Q: What is the target?

A: It is CT55 from a muroid rodent, possibly just one domain of the protein. The binder is a nanobody.

Q: Where does it bind, starting from these sequences?

Target: MHLLLAMRQAYTSNDNFKLKSVRGIVTHLCPDYGWINDTIFFNPDMVCGNVPVNVGMSVIALVEEDETTHALKTIKVKAMSDPIYGIEPSEFDKRLCIKCVSYATQDNIFISKETFFPMQLLSGGFLPFKGDLLLVEYSLKPGTSNITIHTVSLLNSQNMDEVCVTSIDGRTGVVDDIIFFTLDSLQKPNGYTPGLYDIVNIVAVDSIQPHCSWRAVSMVPVEMCIDQA

Starting nanobody: QVQLVESGGGLVQAGASLRLSCAASGSLDPGSIRRLGWYRQAPGKQRELVAAIFASNNSLNYADSVKGRFTISRDRAKNMVYLQMNSLKPEDTAVYYCNFVYREEGYTRVSWGQGTQVTVSS

This is the structural model for those sequences.
């Protein structure tokens, strides 16, 4: 009974604290920064996939509200300039939001204790982990509070070849000093255990992690390091 | 393993520039180098990345705190890596270390330098 209400809350606000998904338009742009809706500051490094943005472009921003000032700090920006192939006017009812994974089980992906998605809705075949950013496509029936979930996917992914494992701490580590991984959710060849200064090929996803904005979801060794730390 | 020697550190005023150099001892095949980097460690803090060059795709990575102020570069023929540090701030005060990750006989090897002190006074 609470699932529909909980799913609605997940689409309009993120229970992962003060994270909010805001739709807007780029209203000002300089080489070093820009504004969304004249009120939300961002810089180019926050844009998913490093795609160019322009004034007038529609975007979705994941923002965090400062507890003291209530100012919004931008975490990620997803550009919405990719047209969906001349889709019918009914596509104007579709909406997008960005949600952050709180935790996942074998069966469900949780935004909060009350807000979750069945694992079957996630495309891509990767195991989600705390901090991963999801792109949720949904629609609302006019005049109701009913929500239809169309797709759930990882917000962004990128192949990164011949990158270096730069930190190992038990079952977790870092690649290229900026990409977090954990053995709990890393797809890798059987028998391979990541080692410090191994050269690897990875697939990375946007993820909020301590000191990292990426998480590796898969890793394949290219050259293993023989030196001990 | 290759030994690395940093140089170019010192005491400077805020706003000044310094250029750090790191030289590899002996003959190291430039084609064997996979990654070159500068790290720093301030008193009471953990060592942190400053800048890196990835030899496979020639990409550069910079810590957010130094973007636009620091430039990493290399002299491939001499196996040197440099860090040009402009607009220095007191927060940049640290021991700076260089790091080479290189291939040797089908394996990856890693070497660290001894460090060079950079002190930025206000």

A: On a patch of strands and loops where acidic target residues, including Glu162, Asp177, Glu223 and Asp227, accompany Tyr197, Ile199 and Ile226. Nanobody numbering is sequential, and every edit is to the nanobody. All effects on binding are estimated from modelled structures, with no experimental test.

Q: Binder Asn57 in CDR2 has no steady target contact. Does p.Asn57Arg leave the predicted affinity intact?

A: No, predicted affinity actually increases, making this design the running best. Arg57 packs against target Val163 and Asp176 and forms a salt bridge with the latter. Its length and positive charge probably bring an unused acid within reach.

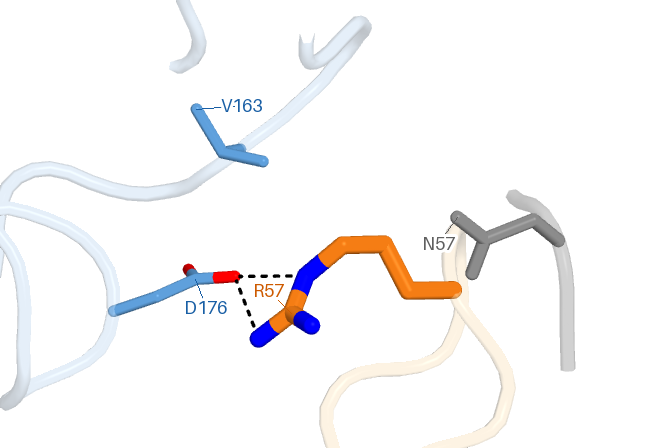
p.Asn57Arg near target Val163 and Asp176, with the old side chain gray, the new one orange and target residues blue. Each close-up shows one of several predicted models, with close polar atoms joined by dashes; the text follows the consensus of the predictions, so the two can differ.

Q: Tyr107 in CDR3 rests on target Ile226. Does p.Tyr107Leu raise, lower or preserve predicted binding?

A: It lowers it, so Tyr107 stays. Leucine still meets Ile226, and binder Thr108 gains a hydrogen bond to target Glu223, so the contacts do not explain the drop.

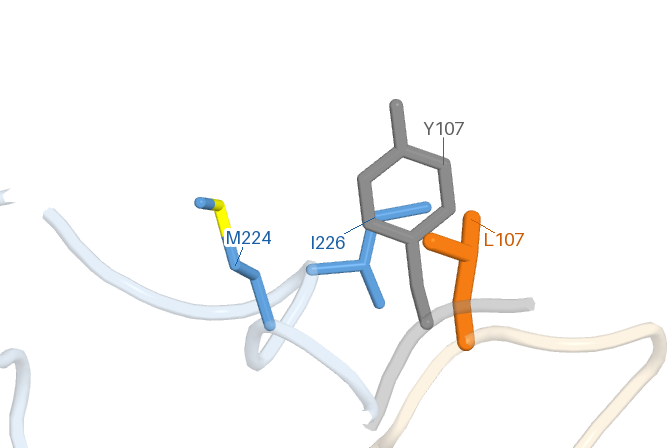
p.Tyr107Leu near target Met224 and Ile226.

Q: p.Arg57Thr + p.Tyr107Trp replaces the arginine paired with target Asp176 and enlarges the ring on target Ile226. How is the modelled bound state affected?

A: It is strongly destabilised, and the pair is dropped. No reliable pose emerges. Threonine cannot supply the salt bridge, a plausible cause, though tryptophan's bulk may contribute.

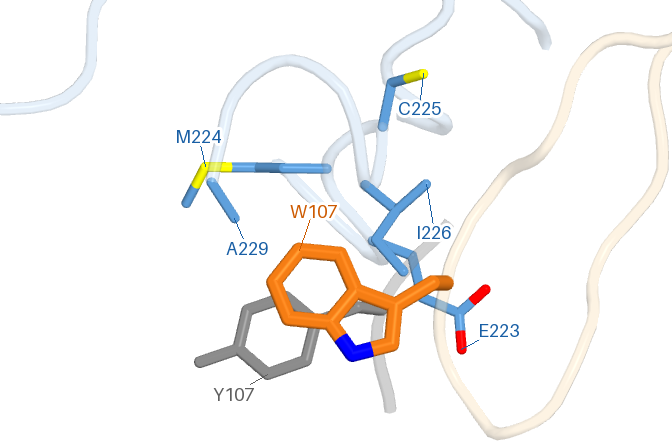
p.Tyr107Trp near target Glu223, Met224, Cys225 and Ile226.

Q: Arg35 in CDR1 contacts target Thr166 and pairs with Asp177, while Gly106 in CDR3 grazes target Glu223. Is p.Arg35Glu + p.Gly106Lys a predicted gain, loss or neutral change?

A: A large loss, leaving the running best unchanged. The binder's placement becomes uncertain. Glutamate near target Asp177 may be repelled, and replacing glycine could also restrict the loop.

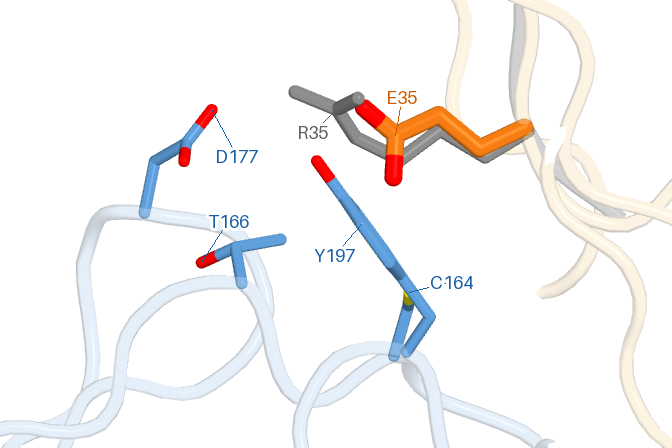
p.Arg35Glu overlaid on the earlier pose, near target Cys164, Thr166, Asp177 and Tyr197.

Q: p.Arg35Met + p.Ala55Val replaces that same arginine and a CDR2 alanine with no steady contact. Does predicted affinity stay intact?

A: It actually rises greatly, and both edits enter the running best. Met35 keeps target Thr166 but gives up the salt bridge, while Val55 still has no steady partner. Binder Tyr39 and Asn99 now hydrogen-bond to target Tyr197, and binder Trp112 packs against it. A flexible, neutral residue at 35 may let this face settle closer, though neither edit is tested alone.

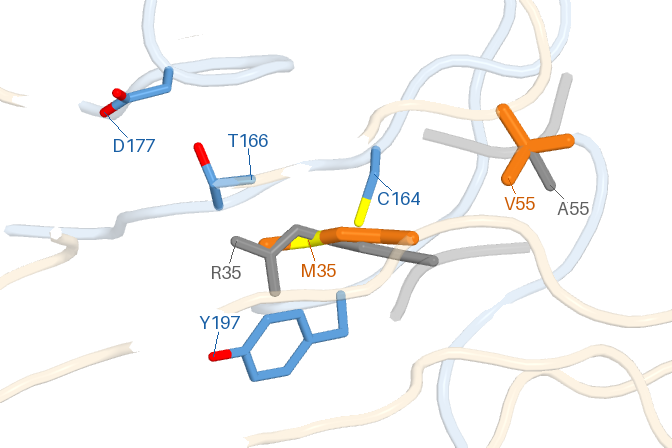
p.Arg35Met + p.Ala55Val near target Cys164, Thr166, Asp177 and Tyr197.

Q: Phe54 in CDR2 lies against target Thr166, Asp176 and Asp177, and Arg57 contacts Val163 and Asp176. Which way does p.Phe54Tyr + p.Arg57Lys move predicted binding?

A: Sharply down, so neither is kept. Lys57 retains the salt bridge and binder Met35 reaches target Cys164. Tyr54 hydrogen-bonds to target Asp177 but leaves Thr166, and binder Tyr39 loses its bond to target Tyr197. The added hydroxyl may shift the fit, or lysine may replace arginine poorly.

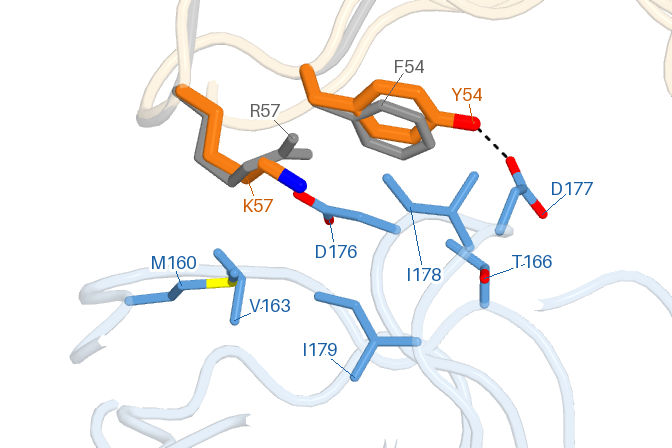
p.Phe54Tyr + p.Arg57Lys near target Val163, Thr166, Asp176 and Asp177.

Q: Tyr107 touches target Ile226, while Thr108 packs on target Ile199 and Cys225 and pairs backbones with Met224 and Ile226. How would you characterise the impact of p.Tyr107Lys + p.Thr108Ser on the modelled bound state?

A: It is stabilised, giving a new running best. Those contacts persist, and Ser108 adds a hydrogen bond to the target Tyr197 backbone and packing on Glu223. Binder Val101 also reaches target Cys164. Lacking threonine's methyl may free the hydroxyl to turn, and lysine may suit the acidic surroundings, but their shares are unknown.

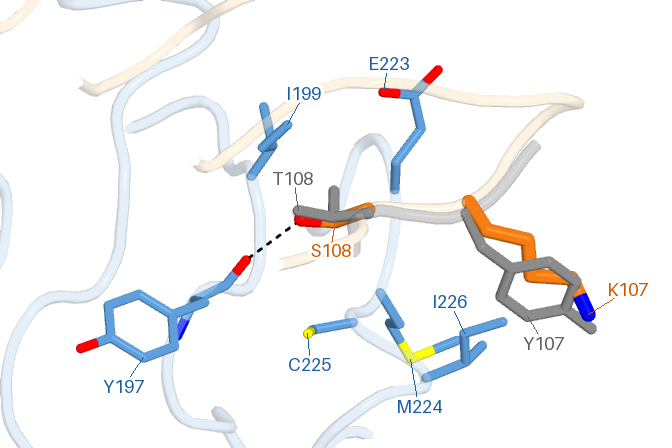
p.Tyr107Lys + p.Thr108Ser near target Tyr197, Ile199, Glu223 and Ile226.

Q: Arg103 in CDR3 pairs with target Glu162 and packs on Ile199 and Glu223, and Ser108 bonds to the target backbone. What label does the prediction give p.Arg103Ser + p.Ser108Arg?

A: Loss, and both are discarded. Ser103 only brushes target Ile199. Arg108 forms a salt bridge with target Asp198, but the backbone pairing with Met224 and Ile226 disappears, as do several other CDR3 contacts. The long side chain probably dislodges the loop.

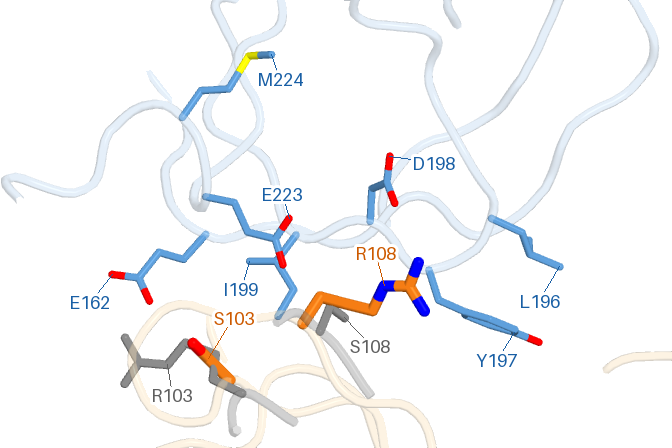
p.Arg103Ser + p.Ser108Arg near target Glu162, Asp198, Ile199 and Met224.

Q: Does p.Arg103Trp + p.Gly106Asn, replacing that partner of target Glu162 and the glycine skimming Glu223, leave predicted affinity intact?

A: No, it drops, and the running best holds. Trp103 packs on target Ile199 and Val222 without a salt bridge, and Asn106 hardly touches Glu223. Binder Asn99 and Lys107 lose their contacts. Extra hydrophobic packing apparently cannot offset these losses.

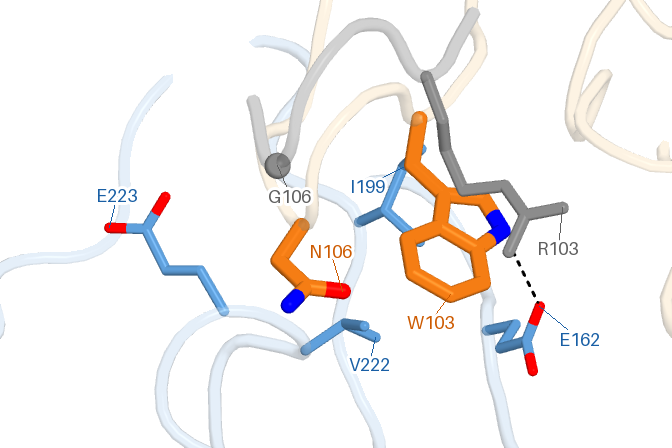
p.Arg103Trp + p.Gly106Asn near target Glu162, Ile199, Val222 and Glu223.

Q: Arg34 in CDR1 pairs with target Glu162 and touches Ile199, while Arg109 in CDR3 pairs with target Asp227 and touches Ile226. Does p.Arg34Ile + p.Arg109Ile raise, lower or preserve predicted binding?

A: It lowers it greatly and is set aside. The nanobody docks differently, with Ile34 on target Asp176 and Ile109 lacking a steady contact. The two salt bridges probably help fix its orientation.

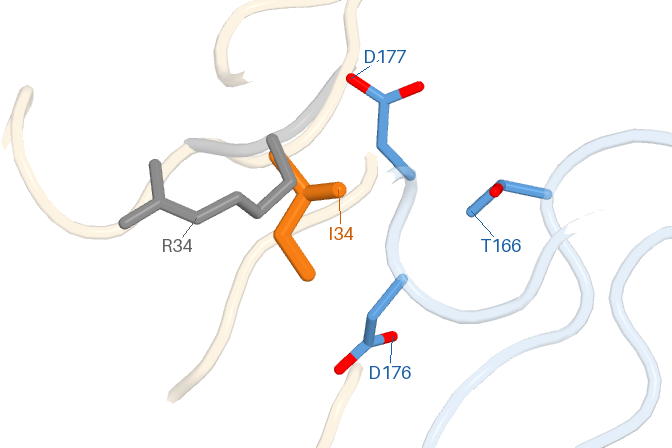
p.Arg34Ile with the two binders superimposed, near target Thr166, Asp176 and Asp177.

Q: Val101 in CDR3 sits against target Cys164 and Tyr197, and Ser108 bonds to that tyrosine's backbone. What does p.Val101Leu + p.Ser108Thr do to the modelled bound state?

A: It destabilises it, so valine and serine remain. Leu101 keeps both partners, but Thr108 lacks the bond to target Tyr197 and the Glu223 contact, and binder Arg103 loses its salt bridge. Either added carbon could crowd the loop.

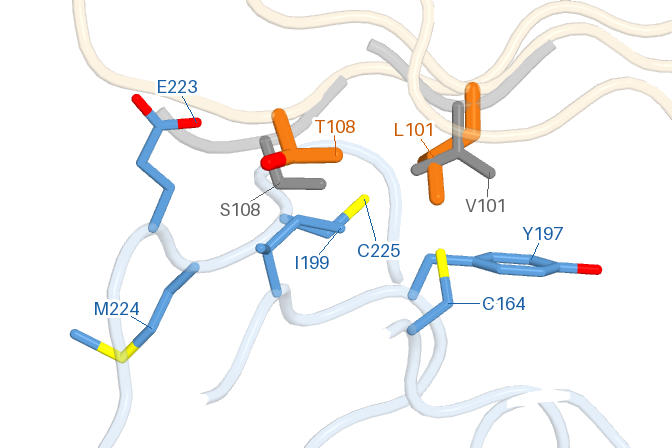
p.Val101Leu + p.Ser108Thr near target Cys164, Tyr197, Ile199 and Glu223.

Q: p.Phe54Asn + p.Val101Ala shrinks the side chains covering target Thr166, Asp176, Asp177, Cys164 and Tyr197. Is that a predicted gain, loss or neutral change?

A: A large loss, and it is not carried forward. The model finds no dependable pose, plausibly because both edits remove nonpolar packing surface.

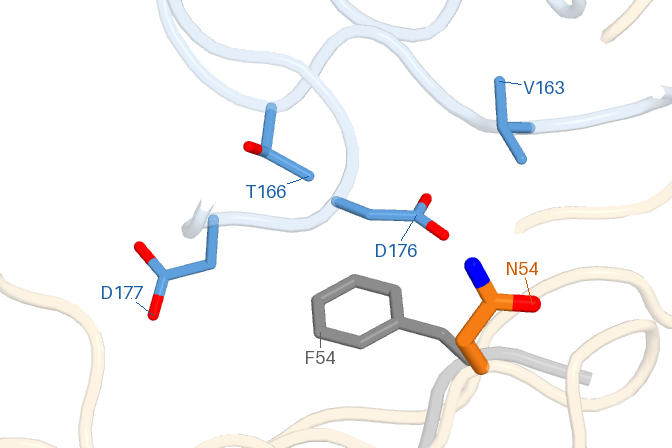
p.Phe54Asn overlaid on the earlier pose, near target Val163, Thr166, Asp176 and Asp177.

Q: With Arg34 paired to target Glu162 and Ser108 tucked against target Ile199 and Cys225, does predicted affinity survive p.Arg34Leu + p.Ser108Arg?

A: No, it falls steeply, and the running best stands. No arrangement is modelled with confidence. Leucine cannot make the salt bridge, and arginine may again be too large at 108.

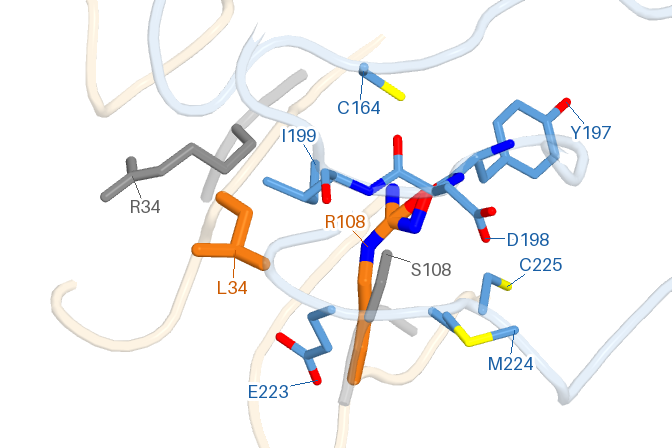
p.Arg34Leu + p.Ser108Arg near target Tyr197, Asp198, Ile199 and Cys225.

Q: Met35 packs on target Cys164 and Thr166, while Ser56 in CDR2 touches target Glu162 and hydrogen-bonds to its backbone. Which way does p.Met35Tyr + p.Ser56Gly move predicted binding?

A: Down, so both are left out. Tyr35 keeps methionine's partners, but Gly56 loses the hydrogen bond. Binder Tyr39 and Asn61 also lose their bonds to target Tyr197 and Asp177. The rigid ring may disturb its neighbours, and the missing hydroxyl probably costs something too.

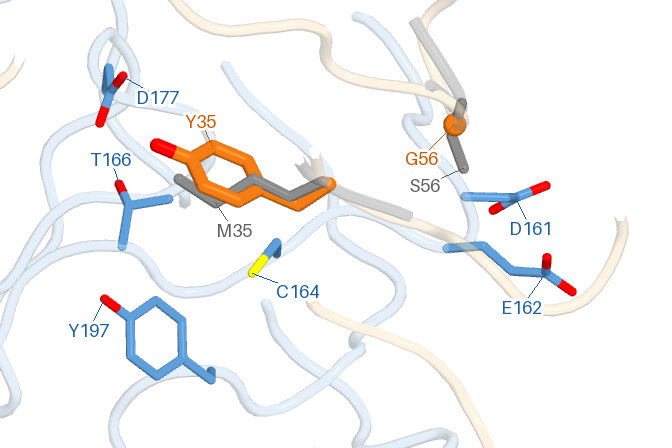
p.Met35Tyr + p.Ser56Gly near target Glu162, Cys164, Thr166 and Tyr197.

Q: p.Arg57Trp + p.Arg109Leu replaces the arginines paired with target Asp176 and Asp227. How does the modelled bound state respond?

A: It is destabilised, and both arginines stay. Trp57 shifts to target Gln158 and Met160, Leu109 only skims target Ile226, and binder Val110 loses its backbone bond to target Asp227. Hydrophobic groups seem poor replacements for these charge pairs.

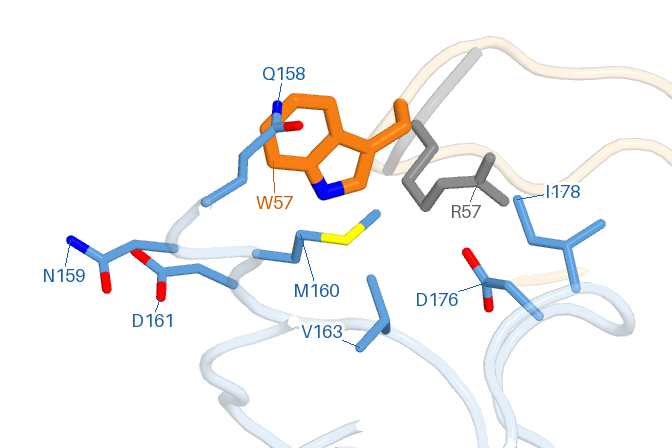
p.Arg57Trp near target Gln158, Met160, Val163 and Asp176.

Q: Which design is best overall?

A: The one carrying p.Arg35Met + p.Ala55Val + p.Asn57Arg + p.Tyr107Lys + p.Thr108Ser. It is predicted to bind far better than the start, with a confidently modelled interface.

Final nanobody: QVQLVESGGGLVQAGASLRLSCAASGSLDPGSIRMLGWYRQAPGKQRELVAAIFVSRNSLNYADSVKGRFTISRDRAKNMVYLQMNSLKPEDTAVYYCNFVYREEGKSRVSWGQGTQVTVSS

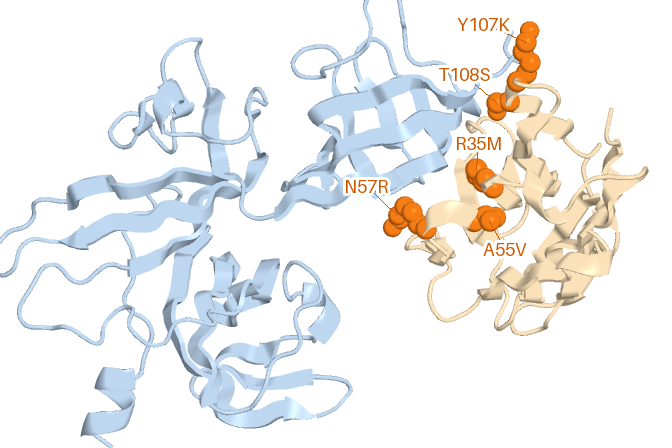
The final complex, with the target pale blue, the binder pale orange and side chains differing from the start as orange spheres.

Q: What does this target want from a binder?

A: The predictions favor arginines at binder 34 and 103 for target Glu162, at 57 for Asp176 and at 109 for Asp227. Only the gain from Arg57 is isolated; the rest is inferred from paired edits and contacts.

They also favor nonpolar packing from binder Met35, Phe54 and Val101 around target Cys164 and Thr166, with binder Tyr39, Asn99, Val110 and Trp112 gathered on target Tyr197. Serine suits binder 56 and 108, where it bonds to the target backbone, and the main chain at 108 should stay paired with target Met224 and Ile226. Lysine is accommodated at binder 107.

They disfavor hydrophobic replacements for those four arginines, bulk at 108, leucine at 107 and, less certainly, glutamate or tyrosine at 35 and polar groups at 54. Positive charge appears to help only where it fits: the best design does without the salt bridge at 35, and both designs with arginine at 108 fare worse.